The target was a carrier domain-containing protein from Gammaproteobacteria.

Target sequence: MKNNEQMLGALLHEVQIMLNEPDVRKDDNFIELGGNSIMAMHIVETLKARDGILVNLAQLLGTRISHVELMRVDDGSGEQK

Starting nanobody, numbered sequentially along the chain: EVQLVESGGGVVQPGGSLRLSCAASGFTFSEDIMYWYRQAAGIERELIASIYDDGIKTYVDSVKGRFTISRDNSENTMYLQMNSLRAEDTGLYYCAKIEDYSRPPRRGARRALYWGQGTLVTVSS

A model of the two together, with the target as the first chain:
Amino acid sequence: MKNNEQMLGALLHEVQIMLNEPDVRKDDNFIELGGNSIMAMHIVETLKARDGILVNLAQLLGTRISHVELMRVDDGSGEQK
Amino acid sequence: EVQLVESGGGVVQPGGSLRLSCAASGFTFSEDIMYWYRQAAGIERELIASIYDDGIKTYVDSVKGRFTISRDNSENTMYLQMNSLRAEDTGLYYCAKIEDYSRPPRRGARRALYWGQGTLVTVSS
């Protein structure tokens, strides 16, 4: 369970940096905060390459940040490019 | 009145450790996201870590694995445990909170930050 919290923390950090905004809440939507699909693709690629975290891109664009599916790279399931 | 008071800074050798504290008052500490920033000479303040009300933590990549943010809601205090310190960690360290008017956040507008006065960390051989 703490592993999911660490993955969500990594996602929240990348959103904070991408938008230059510390006020990123778990129930915010990335697009409503001013994000776009190019930024989202960058976040997804960074988390995969640096942290081994797979982020559901469609969910990042469409849902609350806390509802975005996060998985470890070695899980192997659900990854789409 | 919101008050944030940092303490625990000092002079340490590279590889050493320090624990910073942020004593908070004037708001409901347990419900807020709390932040650590640092400022090296000639550089803008940078966000280095956050801790959410439910304990979820964020870290800038340069401190990940070396620094640990934590909070004690019963003492209205946030901490930053800094291990494996490097010369580039030298700077003023500030705790911060975002001004919170309401729930949900204002659309498109940034909220202001409240800051402490900072505590100085010097890492030198």

Every structure and every effect on binding described here was computed, not measured in an experiment.

## Mutant 1: Asp54 and Arg111

The first mutant changed aspartate 54 to serine in CDR2 and arginine 111 to tyrosine in CDR3. It was predicted to bind far more weakly than the starting nanobody, which remained the parent sequence. Asp54 had formed a salt bridge with target Lys26, and Arg111 another with target Asp23. The mutant could not be placed reliably on the target. Losing these charge pairs may have mattered, but the two effects could not be separated.

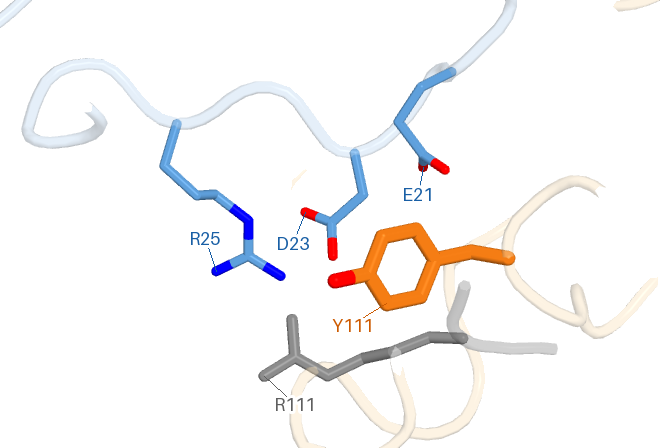
Arginine 111 (gray) to tyrosine (orange), overlaid on the parent's pose, with target Glu21, Asp23 and Arg25 in blue. Throughout, dashed lines are the polar contacts of just the one model drawn; the text follows the consensus of the predictions, so the two can differ.

## Mutant 2: Tyr52

Engineered into the parent sequence, the CDR2 mutation of tyrosine 52 to phenylalanine greatly loosened predicted binding. Tyr52 had rested against target Leu12 and hydrogen-bonded to the backbone of target Val24. Phenylalanine keeps the ring but lacks the hydroxyl. No dependable binding geometry emerged, suggesting that the hydroxyl mattered in this particular sequence.

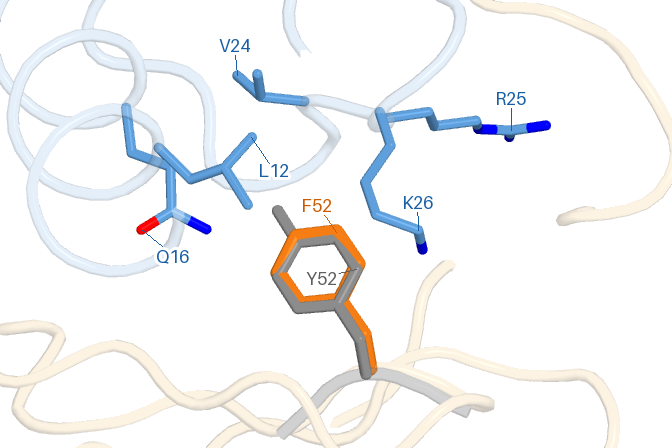
Tyrosine 52 to phenylalanine, with target Leu12, Gln16 and Val24.

## Mutant 3: Ile33 and Tyr35

The effect of changing isoleucine 33 to aspartate and tyrosine 35 to leucine, both in CDR1, was a large reduction in modelled binding. Ile33 had lain against target Arg25, while Tyr35 had covered target Pro22 and hydrogen-bonded to its backbone. Aspartate could in principle pair with the arginine, whereas leucine cannot make tyrosine's hydrogen bond. The complex was too uncertain to show what either did.

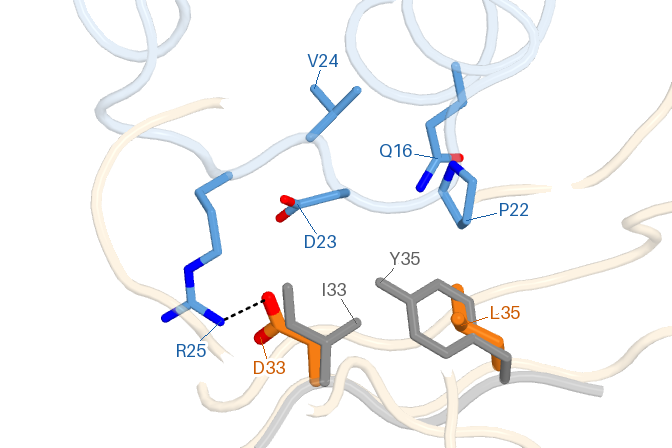
Isoleucine 33 to aspartate and tyrosine 35 to leucine, with target Pro22 and Arg25.

## Mutant 4: Ile33 and Ile98

With isoleucine 33 changed to proline in CDR1 and isoleucine 98 to leucine in CDR3, predicted affinity went up. Pro33 gave up the contact with target Arg25, and Leu98 touched only target Asp23, where Ile98 had also reached target Pro22.

Elsewhere, binder Tyr52 gained a hydrogen bond to target Gln16, and binder Pro105 met target Leu33. Binder Ile56 lost its packing against target Glu5 and Leu8, and binder Arg110 lost a salt bridge with target Glu21. The benefit may have come from this broader resettling, and neither mutation could be credited alone. Both were carried forward.

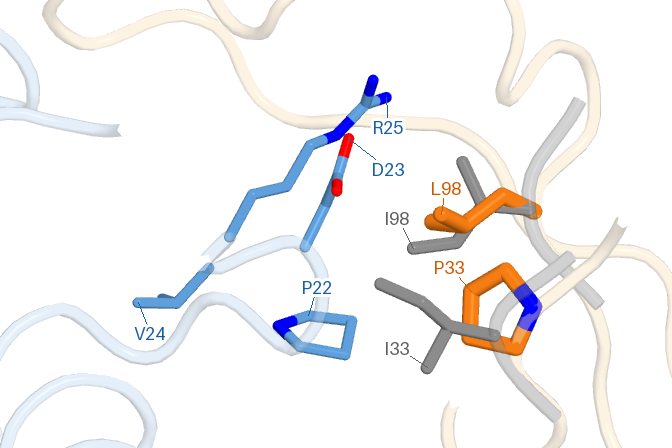
Isoleucine 33 to proline and isoleucine 98 to leucine, with target Pro22, Asp23 and Arg25.

## Mutant 5: Tyr52

Tyrosine 52 to phenylalanine was evaluated again, now alongside Pro33 and Leu98. This binder was predicted to bind more strongly than the parent sequence and replaced it. Tyr52 had contacted target Leu12 and hydrogen-bonded to target Gln16 and the Val24 backbone. Phe52 only grazed these residues, while binder Thr58 gained packing against target Leu12. The contacts did not readily explain the gain, but the reversal from mutant 2 showed how much a mutation can depend on the surrounding sequence.

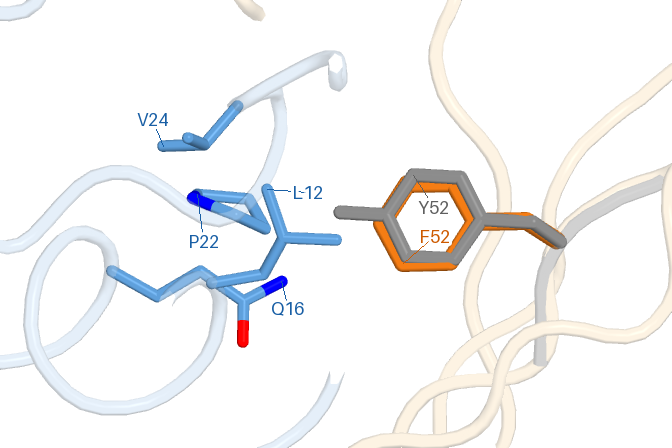
Tyrosine 52 to phenylalanine, with target Leu12, Gln16, Pro22 and Val24.

## Mutant 6: Ile56 and Arg103

Introduced together, isoleucine 56 to threonine in CDR2 and arginine 103 to leucine in CDR3 sharply loosened computed binding. In this parent, Ile56 lay against target Glu5, and the backbone of Arg103 hydrogen-bonded to target Arg25. One mutation made a hydrophobic side chain smaller and more polar, and the other removed a charge. Without a trustworthy model of the complex, the cause remained unresolved.

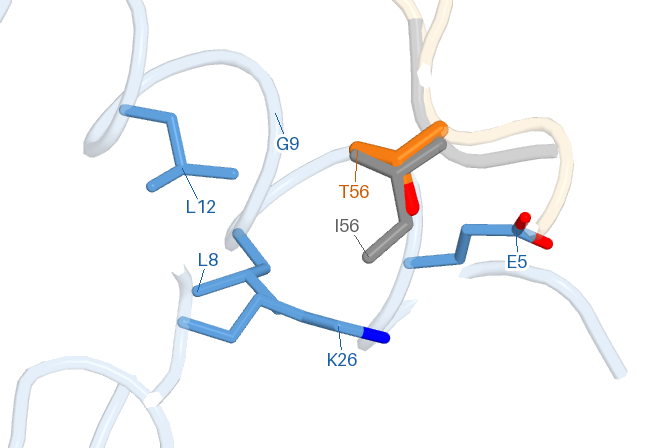
Isoleucine 56 to threonine, with target Glu5, Leu8 and Leu12.

## Mutant 7: Asp54 and Pro105

Changing aspartate 54 to leucine in CDR2 and proline 105 to tryptophan in CDR3 greatly reduced predicted binding. Asp54 had paired with target Lys26, and Pro105 had nestled against target Arg25 and Leu33. The mutant found no convincing position on the target. Either the lost salt bridge or the replacement of a compact, rigid loop residue with a bulky one could have been responsible.

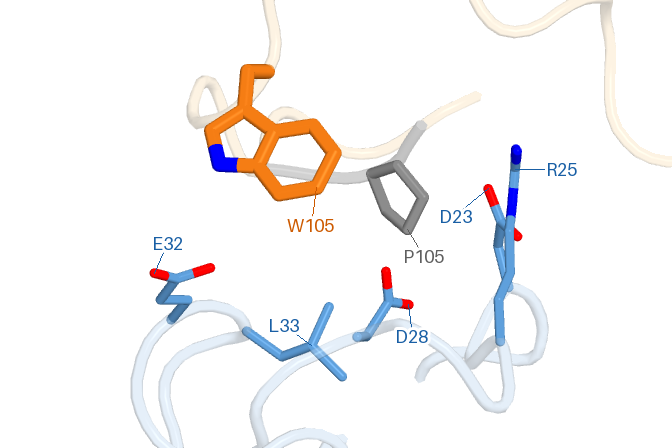
Proline 105 to tryptophan, overlaid on the parent's pose, with target Arg25, Glu32 and Leu33.

## Mutant 8: Asp100

For aspartate 100 to lysine in CDR3, predicted affinity stayed about the same. Neither residue touched the target consistently, which probably explained why a charge reversal was tolerated. Binder Pro33 and Phe52 gained contact with target Arg25 as binder Tyr101 lost it, with no clear net benefit. The parent sequence kept Asp100.

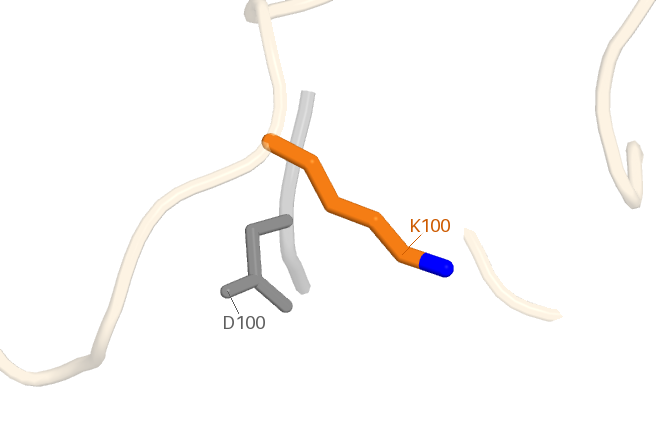
Aspartate 100 to lysine, with no target residue close enough to be drawn.

## Mutant 9: Tyr101

The next mutant changed tyrosine 101 to serine in CDR3. It was predicted to bind more strongly than the parent sequence. Tyr101 had leaned on target Arg25 and hydrogen-bonded to it through its own backbone. Ser101 kept only the hydrogen bond, which needs no ring.

Binder Pro33 and Phe52 now settled against target Arg25, binder Ile56 met target Lys26, and binder Arg111 no longer sat near the like charge of target Arg25. The smaller side chain may have let neighboring residues fit better around that arginine. This mutant became the parent sequence.

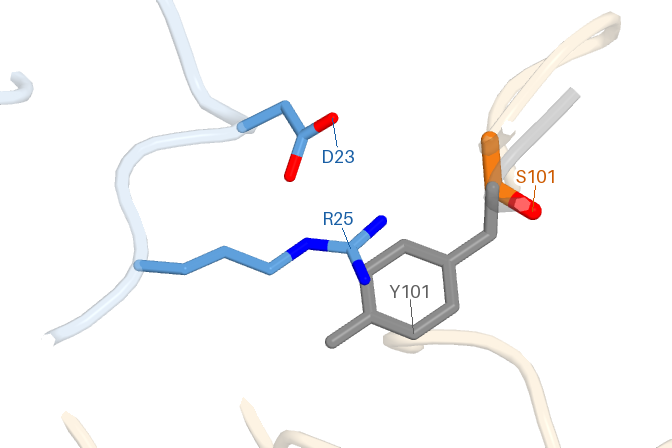
Tyrosine 101 to serine, with target Asp23 and Arg25.

## Mutant 10: Arg103

Built into the new parent sequence, arginine 103 to tyrosine severely loosened modelled binding. By now Arg103 formed salt bridges with target Asp23 and Asp28 and lay against target Arg25 despite their shared charge. Tyr103 made no lasting contact. A neutral ring apparently could not replace a charged group spanning two carboxylates.

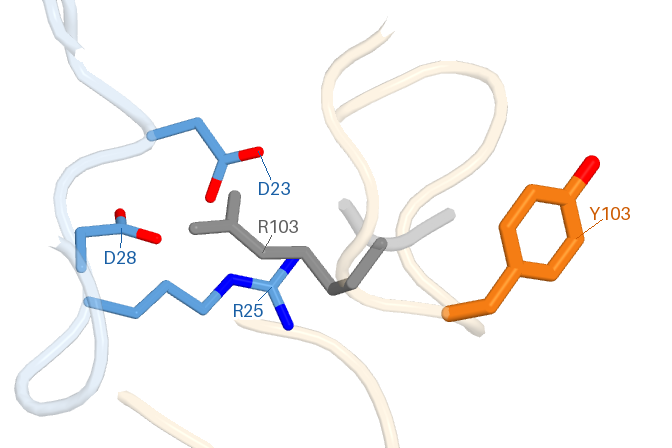
Arginine 103 to tyrosine, with target Asp23, Arg25 and Asp28.

## Mutant 11: Ile56 and Arg103

The combined effect of isoleucine 56 to valine and arginine 103 to asparagine was a large drop in predicted binding. Ile56 had packed against target Lys26, whereas the shorter valine merely brushed target Lys26 and Leu12. Asn103, short and uncharged, lost both salt bridges. That loss was a plausible cause, though a contribution from valine could not be excluded.

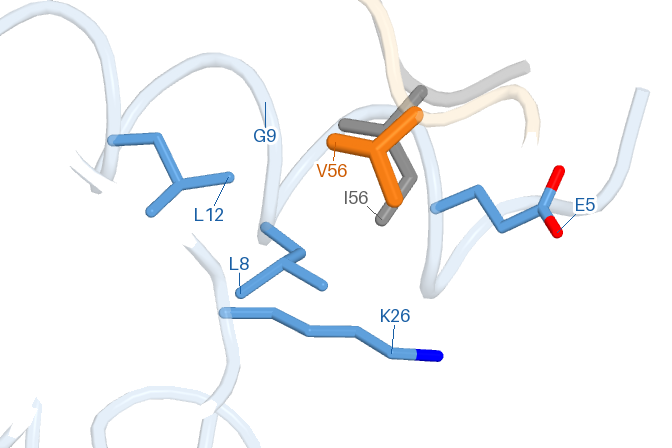
Isoleucine 56 to valine, with target Leu12 and Lys26.

## Mutant 12: Arg103

Predicted affinity for the arginine 103 to lysine mutant fell steeply. Lysine kept the positive charge yet held no stable contact with target Asp23, Asp28 or Arg25. Charge alone therefore seemed insufficient. Arginine's flat guanidinium group can donate hydrogen bonds across a wide span and stack against another arginine, which lysine's compact amine cannot reproduce.

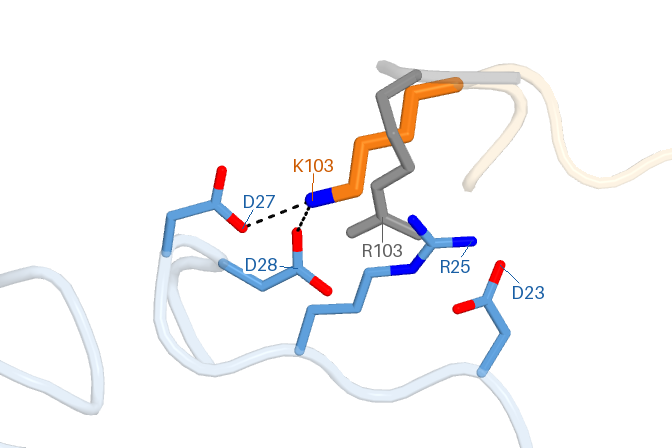
Arginine 103 to lysine, with target Asp23, Arg25 and Asp28.

## Mutant 13: Tyr35

Tyrosine 35 to methionine was evaluated in CDR1. This binder was expected to bind far more weakly than the parent sequence. Methionine still touched target Pro22 but lost the hydrogen bond to its backbone. New links from binder Arg103 to the target Asp23 backbone and from binder Arg111 to target Glu21 did not compensate. The site appeared to need tyrosine's hydroxyl, its ring, or both.

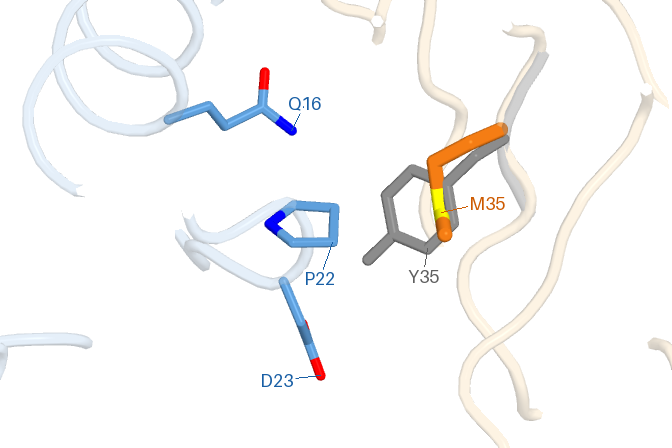
Tyrosine 35 to methionine, with target Gln16, Pro22 and Asp23.

## Mutant 14: Ile56

Placed in the parent sequence, isoleucine 56 to arginine greatly weakened predicted binding. Ile56 had rested against target Lys26, and the mutant had no well-defined bound arrangement. A long, positive side chain beside that lysine may have brought both crowding and repulsion.

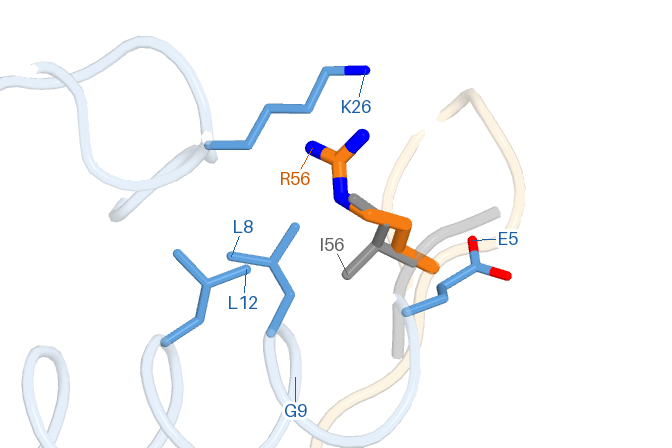
Isoleucine 56 to arginine, overlaid on the parent's pose, with target Glu5, Leu12 and Lys26.

## Mutant 15: Ser101 and Arg103

Changing serine 101 to arginine together with arginine 103 to lysine reduced computed binding. Arg101 lost serine's backbone hydrogen bond to target Arg25 and put a like charge near it, while Lys103 again made neither salt bridge. An arginine two positions away thus did not replace Arg103. The setback was smaller than with lysine alone, for reasons the contacts did not reveal.

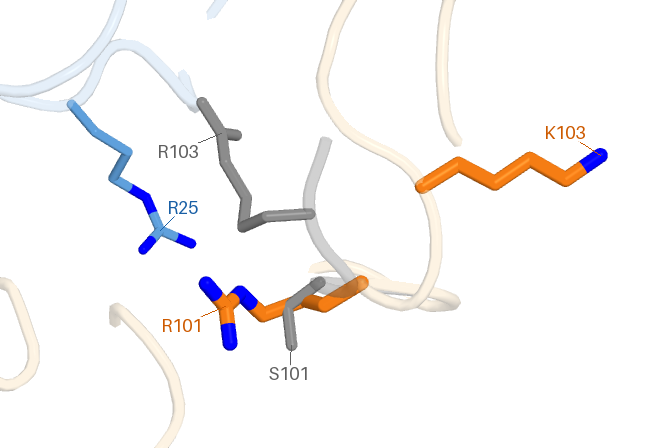
Serine 101 to arginine and arginine 103 to lysine, with the parent overlaid on the mutant's pose and target Arg25 drawn.

## Mutant 16: Glu31 and Phe52

With glutamate 31 changed to aspartate in CDR1 and phenylalanine 52 to tyrosine in CDR2, predicted affinity was essentially unchanged. Position 31 had no persistent target contact in either form. Tyr52 kept phenylalanine's packing against target Val24 and Arg25 and added hydrogen bonds to target Gln16 and the backbones of target Pro22 and Val24. These bonds may only have repaid the cost of removing water from the hydroxyl. Neither mutation was kept.

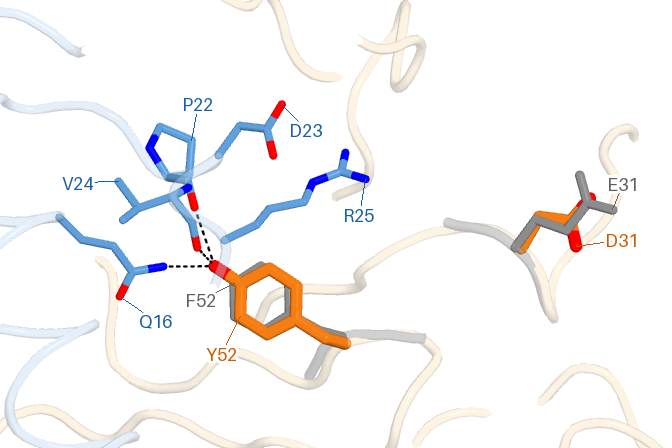
Glutamate 31 to aspartate and phenylalanine 52 to tyrosine, with target Gln16, Pro22, Val24 and Arg25.

## Mutant 17: Lys57

This mutant changed lysine 57 to threonine in CDR2 and was predicted to bind about as strongly as the parent sequence. Both side chains only skimmed target Gly9, suggesting a peripheral position. Binder Arg111 lost its packing against target Asp23 at no evident cost. Lys57 was retained.

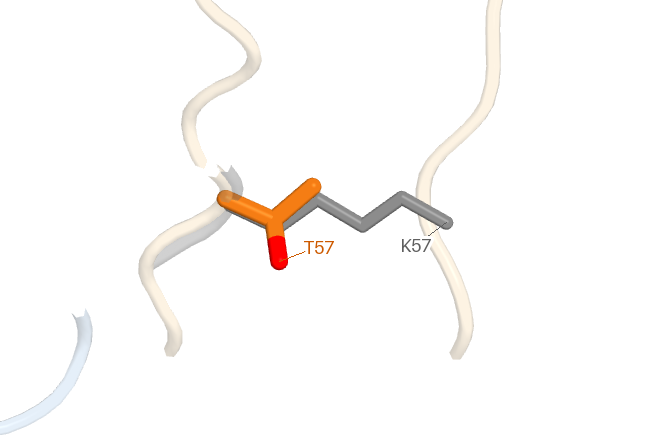
Lysine 57 to threonine, with no target residue near enough to be drawn.

## Mutant 18: Arg103

Engineered into the parent sequence, arginine 103 to tryptophan loosened predicted binding. Tryptophan lost the salt bridges but lay across target Arg25, Asp27 and Asp28 and hydrogen-bonded to the last of these. Binder Arg111 also lost packing against target Asp23 and came near the like charge of target Arg25. The indole's broad surface and hydrogen bond may explain why it cost less than tyrosine or lysine alone.

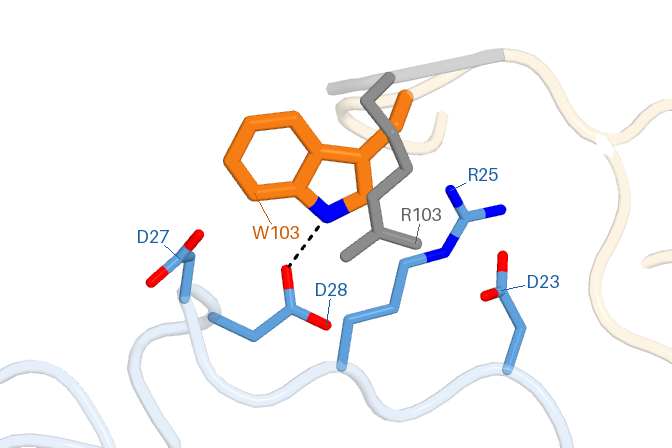
Arginine 103 to tryptophan, with target Asp23, Arg25, Asp27 and Asp28.

## The final sequence and what the target favored

The best design was mutant 9, predicted to bind far more strongly than the starting nanobody, with a confidently modelled interface. It carried isoleucine 33 to proline, tyrosine 52 to phenylalanine, isoleucine 98 to leucine and tyrosine 101 to serine.

Final sequence: EVQLVESGGGVVQPGGSLRLSCAASGFTFSEDPMYWYRQAAGIERELIASIFDDGIKTYVDSVKGRFTISRDNSENTMYLQMNSLRAEDTGLYYCAKLEDSSRPPRRGARRALYWGQGTLVTVSS

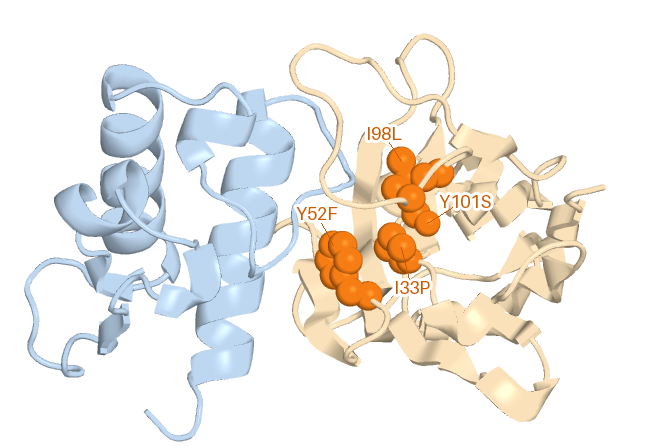
The final complex, with the target pale blue, the binder pale orange and the side chains that differ from the start as orange spheres.

The predictions favored a binder fitted around the target loop from Pro22 to Asp28. The clearest preferences were arginine at binder position 103, bridging target Asp23 and Asp28, and tyrosine at 35, holding target Pro22. Around target Arg25, they favored a small serine at 101, an aromatic ring at 52, and proline at 33, which arrived together with leucine at 98. Phenylalanine at 52 helped only once that pair was present. Beside target Lys26, they supported keeping acidic Asp54 and hydrophobic Ile56, although Asp54 was never mutated alone.

Other contacts went untested. Binder Ser50 and Thr58 hydrogen-bonded to Gln16 on a target helix, and framework Asp61 and Lys64 paired with target Arg50 and Asp51. Binder Arg111, which paired with target Asp23, was changed only in a double mutant.

The predictions disfavored replacing Arg103, even with lysine, exchanging Tyr35 for a purely hydrophobic side chain, and placing arginine at 56. Mutations at the loosely engaged binder positions 31, 57 and 100 brought no evident gain in predicted affinity.